Designing a minibinder against Immunity protein 10

A phenylalanine on a β-strand of Immunity protein 10, from Pseudomonas, lay within the site addressed here, among small hydrophobic side chains and scattered acidic ones. The 64-residue starting binder laid its second and third helices across this surface. All structures and outcomes below were computed, and none was tested in the laboratory.

Target: MDNKFTAICFNSSREEDALIVGFADSHDEPSEFIILQRSDEIDDQDEDLGQDTYYVEVGSPGVAGYGGLKKVEIFVDKVVFSFVEAYGWVQSLNSVQVNISSSVVESEEIFLALNDVFMGEVTLLRY

Starting binder: MLLQKLIEKFKGLPFLLRLLYIRLFRVIEEPPESGESRRTILEYYKKRFPSVYKDVVEFIKENN

This is the structural model for those sequences.
Amino acid sequence: MDNKFTAICFNSSREEDALIVGFADSHDEPSEFIILQRSDEIDDQDEDLGQDTYYVEVGSPGVAGYGGLKKVEIFVDKVVFSFVEAYGWVQSLNSVQVNISSSVVESEEIFLALNDVFMGEVTLLRY
Amino acid sequence: MLLQKLIEKFKGLPFLLRLLYIRLFRVIEEPPESGESRRTILEYYKKRFPSVYKDVVEFIKENN
Repeated sequence: MDNKFTAICFNSSREEDALIVGFADSHDEPSEFIILQRSDEIDDQDEDLGQDTYYVEVGSPGVAGYGGLKKVEIFVDKVVFSFVEAYGWVQSLNSVQVNISSSVVESEEIFLALNDVFMGEVTLLRY
Repeated sequence: MLLQKLIEKFKGLPFLLRLLYIRLFRVIEEPPESGESRRTILEYYKKRFPSVYKDVVEFIKENN
């Protein structure tokens, strides 16, 4: 399953105990989005459960979990998130393509935000 | 709809927080296909965003 949507919103901020990076198709009532997060506070139980990594939430098909990204490719006017096939929470999702204009956010800003979330755990490519 | 009331109630918050409120509301009221995904999302918000979780749950209680 390959999902595609156009984002008109991008933001990166630190809220409560987490860095949050989000792409959404609306400012007020988003129906399509992808949210990536990394918690600041990690304890031993988090490490034992494999929850000491980034968290991903996808609006369609409404799945979420820790890890699961194979690579992320950043283009001038889109970002493609590719998932590990047969990864637990990912189910049948193969990719999410986020079309986003450079007038909304520059690709450098996307790269820096995702790099901070992924901390080298996901192949992050910039074209 | 209840979602629009939620949006109005929390419209003063930063965009990413509002997105979390909206997402959590939908997970509770319009659950995802997978029960595993629903549980994962609820557990995540309870742990990492307890204020968001409390506010959304209380909002739903007060308007149902």

Each round mutated the binder and was compared with the baseline, the best design up to that point.

Round 1. Thr40 to Gln changed a third-helix residue that only grazed the target, and Phe49 to His changed a loop residue lying against target Glu15, Glu16, Ile20 and Gln37. Predicted affinity rose, and both mutations entered the baseline. Gln40 rested on target Gly65, while His49 hydrogen-bonded to target Glu16 and Gln37. A polar ring probably suited these polar neighbours, though either mutation could have supplied the gain.

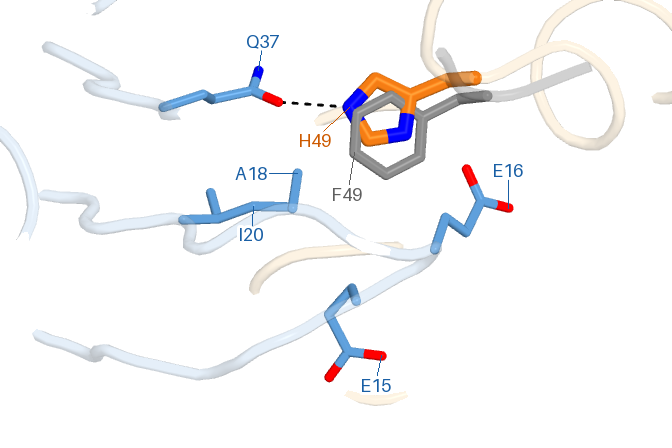
Phe49 to His beside target Glu15, Glu16, Ile20 and Gln37, with the old side chain gray, the new one orange and the target's residues blue. The close-ups each come from a single predicted structure, whose polar contacts are dashed; the text goes by what most predictions agree on, which may be fewer bonds.

Round 2. Leu3 to Lys replaced a first-helix contact with target Glu29, and Ile41 to Thr replaced a third-helix contact with target Ala64. The pair raised predicted affinity and was carried forward. Both new side chains made only glancing contact, but binder Leu19 reached target Ala24 and binder Arg26 settled against target Phe33. The benefit may have come indirectly, through the seating of the second helix.

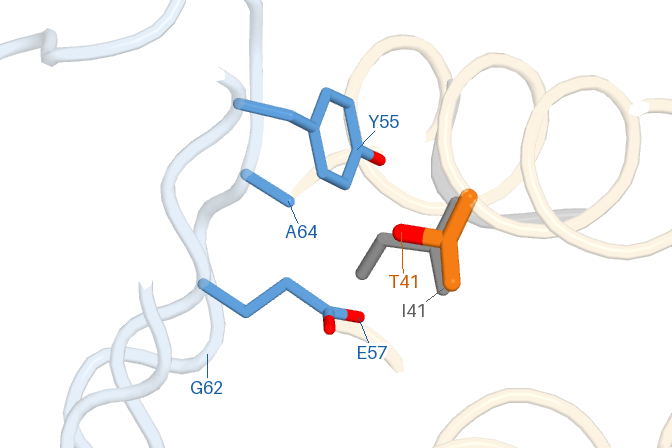
Ile41 to Thr, with target Tyr55, Glu57, Gly62 and Ala64.

Round 3. Val27 to Ala altered a second-helix residue with no lasting target contact, while Ser34 to Asp altered a loop residue hydrogen-bonded to target Gln91. Predicted affinity rose again, and both joined the baseline. Asp34 kept that bond, Ala27 stayed clear of the target, and binder Arg23 gained contact with target Ile35. These small shifts did not clearly explain the gain.

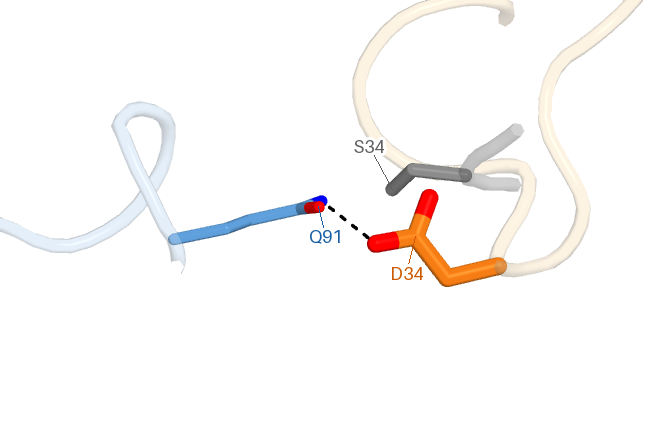
Ser34 to Asp, with target Gln91.

Round 4. Phe15 to Leu and Arg18 to Glu both lay in the second helix. The phenylalanine had covered target Cys9, Asn11, Ala24 and His27, and the arginine had hydrogen-bonded to that histidine. Predicted affinity fell sharply, so the baseline stood. Leu15 retained only Cys9, and Glu18 lost the hydrogen bonds. Leucine was probably too small for the patch, and a carboxylate near target Asp28 may have added repulsion.

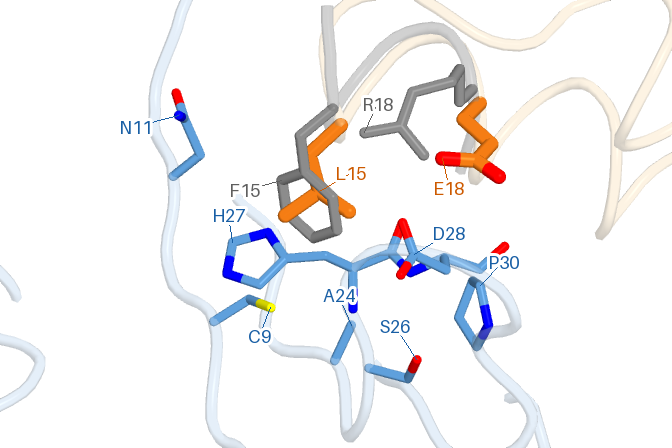
Phe15 to Leu and Arg18 to Glu, with target Cys9, Asn11, Ala24, His27 and Asp28.

Round 5. In the fourth helix, Ser51 to Lys changed a residue that brushed target Glu16, and Lys54 to Asn changed one without a stable contact. Predicted affinity held level, and neither was kept. Lys51 formed no salt bridge and Asn54 found no partner, suggesting that both sat too far out to matter much.

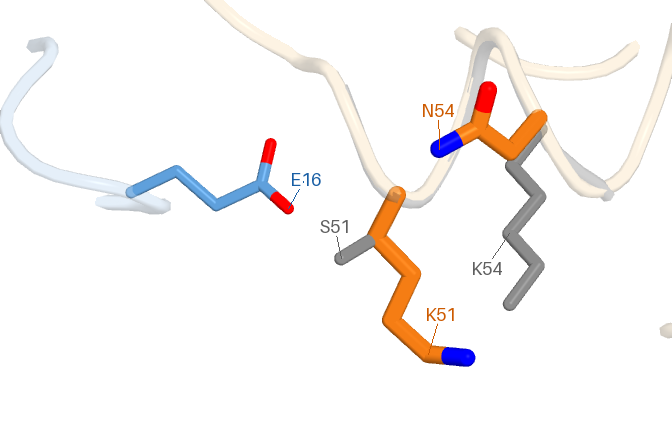
Ser51 to Lys and Lys54 to Asn, with target Glu16.

Round 6. Leu17 to Lys replaced a second-helix residue resting on target Glu15, and Tyr45 to Leu replaced a third-helix ring that touched and hydrogen-bonded to target Glu57. A large fall in predicted affinity left the baseline unchanged. Lys17 lay against Glu15 without forming a salt bridge, while Leu45 lost hold of the target. Removing the tyrosine's hydroxyl and reach was a plausible cause, although the lysine may have contributed.

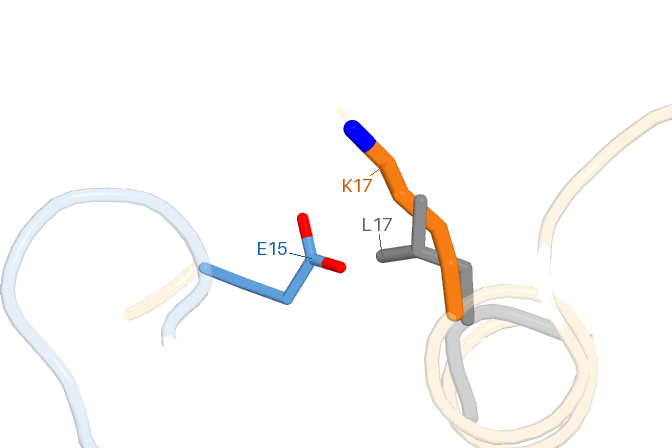
Leu17 to Lys, with target Glu15.

Round 7. Arg48 to Thr removed a third-helix side chain that bonded to target Ser39 and the Glu41 backbone and formed a salt bridge with target Asp46. Ser51 to His revisited the position near target Glu16. Predicted affinity was essentially unchanged, and the pair was set aside. Thr48 touched target Asp17, and His51 hydrogen-bonded to Glu16. Either the new contacts offset the loss, or the arginine's network was worth less than it appeared.

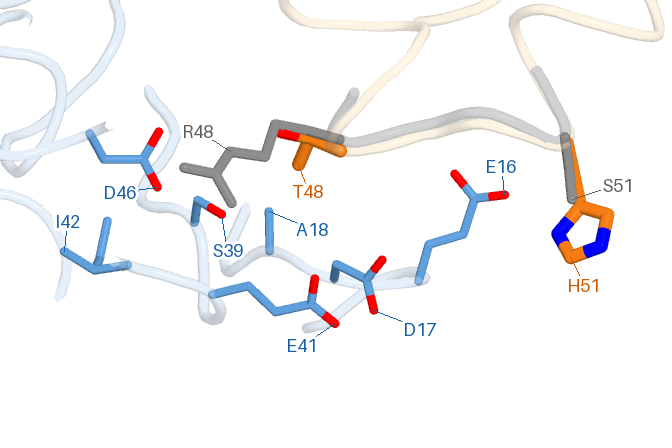
Arg48 to Thr and Ser51 to His, with target Glu16, Asp17, Ser39, Glu41 and Asp46.

Round 8. Leu20 to Met changed a second-helix residue nestled against target Ile20 and Ile35, and Tyr45 to Arg changed the ring bonded to target Glu57. Predicted affinity fell, and neither was adopted. Met20 lost Ile35. Arg45 formed a salt bridge with Glu57, but binder Arg23 lost its own, so the new charge seemed to displace an existing partner.

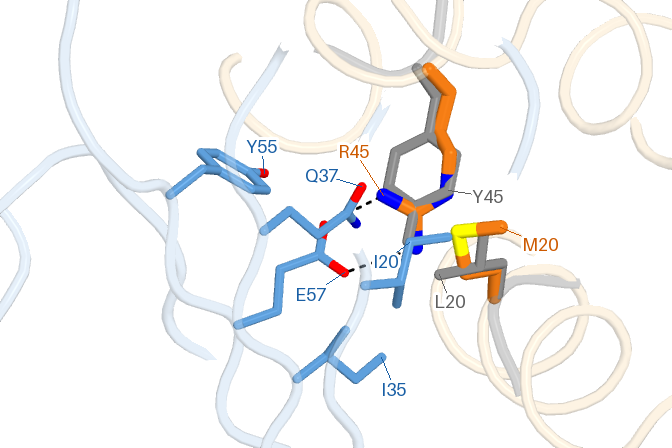
Tyr45 to Arg and Leu20 to Met, with target Ile20, Ile35 and Glu57.

Round 9. Leu19 to Ile and Arg26 to Asn were both in the second helix. The leucine had sat among target Ala24, Pro30, Phe33 and Ile35, while the arginine lay on Phe33 and bonded to the backbone of target Ser31 and Gly59. Predicted affinity dropped steeply, and the baseline stayed. Asn26 fell short of the target, Ile19 lost Ala24, and binder Leu20 and Arg23 both lost Ile35. Branching close to the backbone may have shifted the helix.

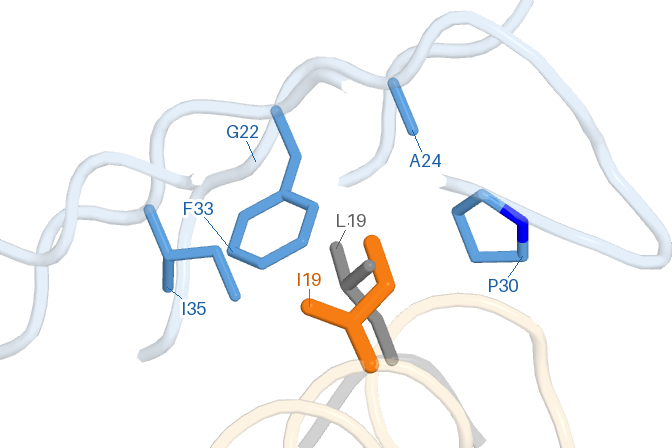
Leu19 to Ile, with target Ala24, Pro30, Phe33 and Ile35.

Round 10. Leu16 to Tyr enlarged a second-helix residue fitted against target Asn11, Ser12, Ser13 and Ile20, and Arg26 to Val shortened the side chain lying on target Phe33. The design was discarded after a large fall in predicted affinity. Tyr16 hydrogen-bonded to target Glu15 but left Ser12 and Ile20, and Val26 made no lasting contact. The new bond apparently could not repay the lost packing and backbone bonds.

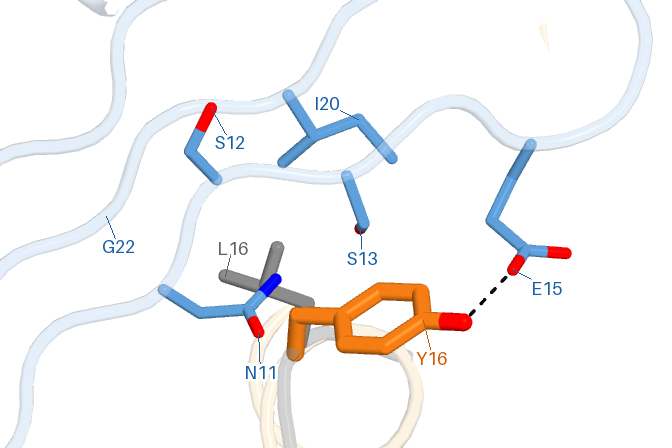
Leu16 to Tyr, with target Asn11, Ser12, Ser13, Glu15 and Ile20.

Round 11. Arg26 to His changed that same backbone-binding arginine, and His49 to Glu changed the loop residue bonded to target Glu16 and Gln37. Predicted affinity declined, so neither was retained. His26 merely skimmed target Pro30 and Phe33, while Glu49 put a negative charge beside Glu16. Short reach and repulsion were both plausible costs.

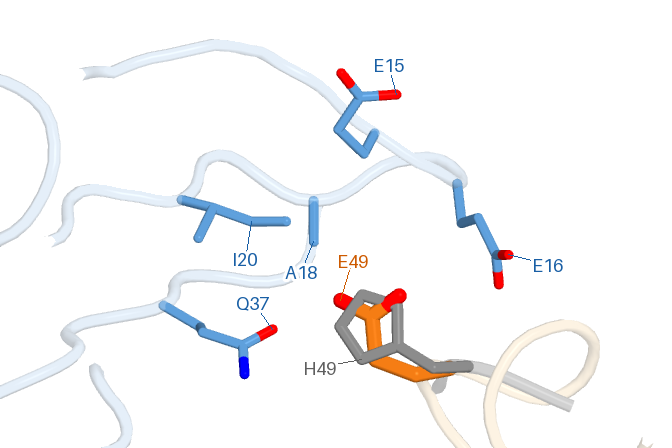
His49 to Glu, with target Glu16, Ile20 and Gln37.

Round 12. Leu17 to His altered the contact with target Glu15, and Leu19 to Ile altered the residue spanning target Ala24, Pro30, Phe33 and Ile35. Predicted affinity fell a long way, and the baseline held. His17 hardly reached Glu15. Ile19 again lost Ala24 as its binder neighbours lost Ile35, making isoleucine a likely source of the disturbance.

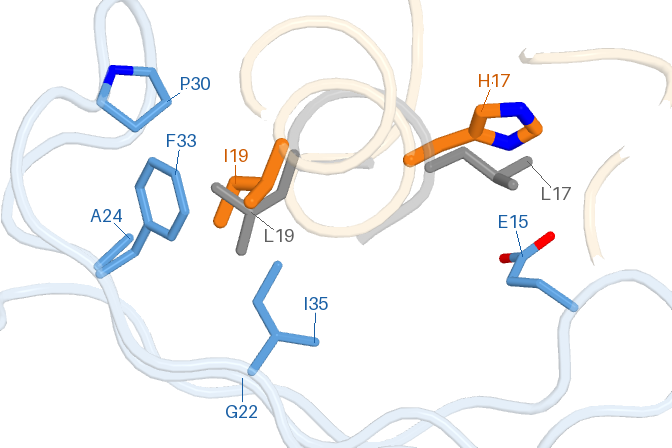
Leu19 to Ile and Leu17 to His, with target Glu15, Ala24, Phe33 and Ile35.

Round 13. Leu19 to Ile, at the same hydrophobic patch, was paired with Asp34 to Leu, at the loop position bonded to target Gln91. The fall in predicted affinity was again large, and both were dropped. Leu34 traded the bond for packing on target Val63 and Gln91, and the Ala24 and Ile35 losses recurred. Their return with different partner mutations implicated Ile19, though it was never tested alone.

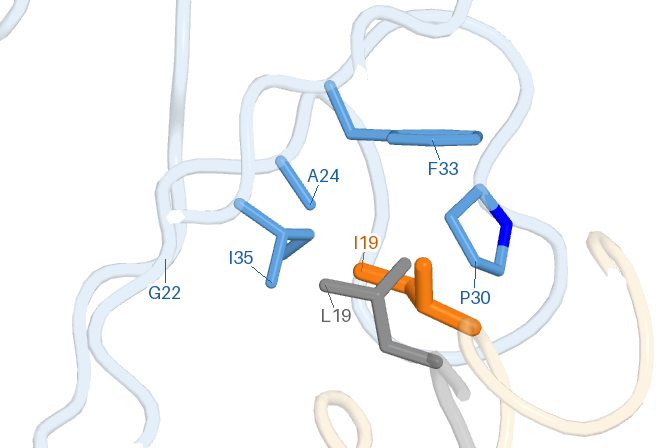
Leu19 to Ile, with target Gly22, Ala24, Pro30, Phe33 and Ile35.

Round 14. Leu17 to Phe changed the residue on target Glu15, and Tyr44 to His changed a third-helix ring that lay against target Gln37, Tyr55 and Tyr66 and bonded to Gln37. Predicted affinity fell, leaving the baseline in place. Both new residues kept their partners, and His44 added a hydrogen bond to Tyr66. The contacts offered no clear explanation.

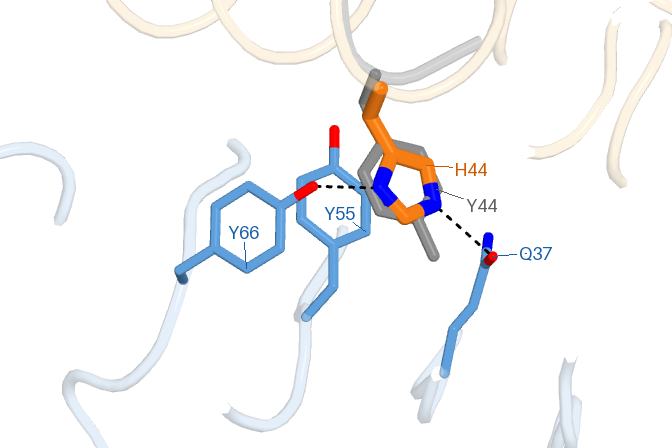
Tyr44 to His, with target Gln37, Tyr55 and Tyr66.

Round 15. Phe15 to Gly removed the ring covering target Cys9, Asn11, Ala24 and His27. Arg23 to Lys changed a second-helix residue that lay along target Phe33 and Ile35 and formed a salt bridge with target Glu57. Predicted affinity plunged, and neither was kept. Gly15 lost the patch, while Lys23 bonded to the target Gly62 backbone and gave up Ile35 and the salt bridge. Both probably hurt, and glycine may also have loosened the helix.

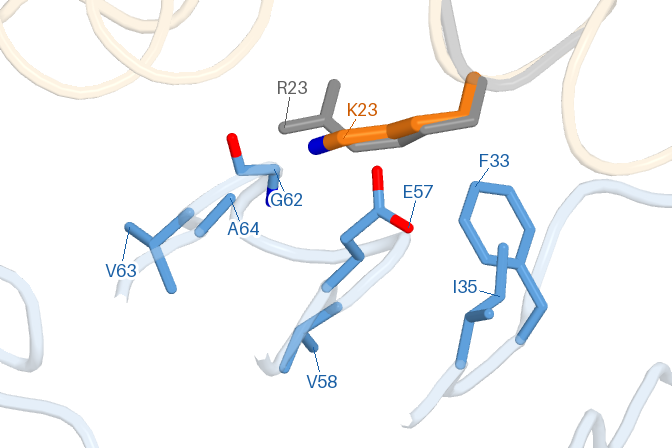
Arg23 to Lys, with target Phe33, Ile35, Glu57 and Gly62.

Round 16. Arg23 to Tyr replaced the salt-bridge partner of target Glu57, and His49 to Phe restored the starting residue where histidine had bonded to target Glu16 and Gln37. Predicted affinity fell, and the baseline remained. Tyr23 spread over target Phe33, Glu57, Gly59, Gly62 and Ala64 and bonded to the Val63 backbone, while Phe49 only packed against its neighbours. Broader contact seemingly did not replace the salt bridge and the histidine's bonds.

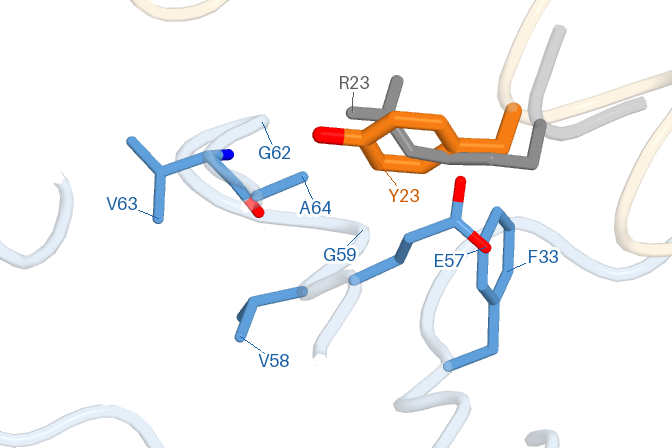
Arg23 to Tyr, with target Phe33, Glu57, Gly59, Gly62, Val63 and Ala64.

The best design was that of round 3, carrying Leu3 to Lys, Val27 to Ala, Ser34 to Asp, Thr40 to Gln, Ile41 to Thr and Phe49 to His. Its predicted affinity was far above the starting binder's, and its interface was modelled with confidence.

Final binder: MLKQKLIEKFKGLPFLLRLLYIRLFRAIEEPPEDGESRRQTLEYYKKRHPSVYKDVVEFIKENN

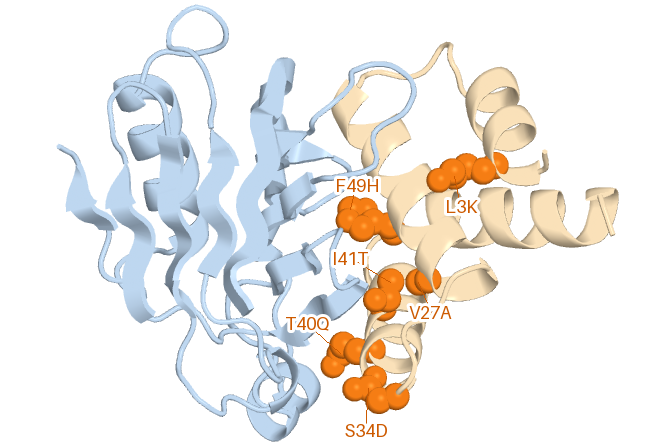
The final complex, with the target pale blue, the binder pale orange and the side chains that differ from the start as orange spheres.

Because mutations came in pairs, preferences at single positions remained inferences. The predictions favored a second helix with a large aromatic at binder position 15, over target Cys9 and Ala24, and leucines at 16, 17, 19 and 20, with Leu19 fitted against target Phe33 and Ile35. They favored arginines reaching from 18 to target His27, from 23 to target Glu57 and from 26 to the target backbone. Further along the binder, they favored tyrosines at 44 and 45 and a histidine at 49, bonded to target Glu16 and Gln37, while positions 48, 51 and 54 appeared more tolerant. They argued against isoleucine at 19, shorter side chains at 15 or 26, a second arginine competing for target Glu57, and acidic residues beside the target's own carboxylates.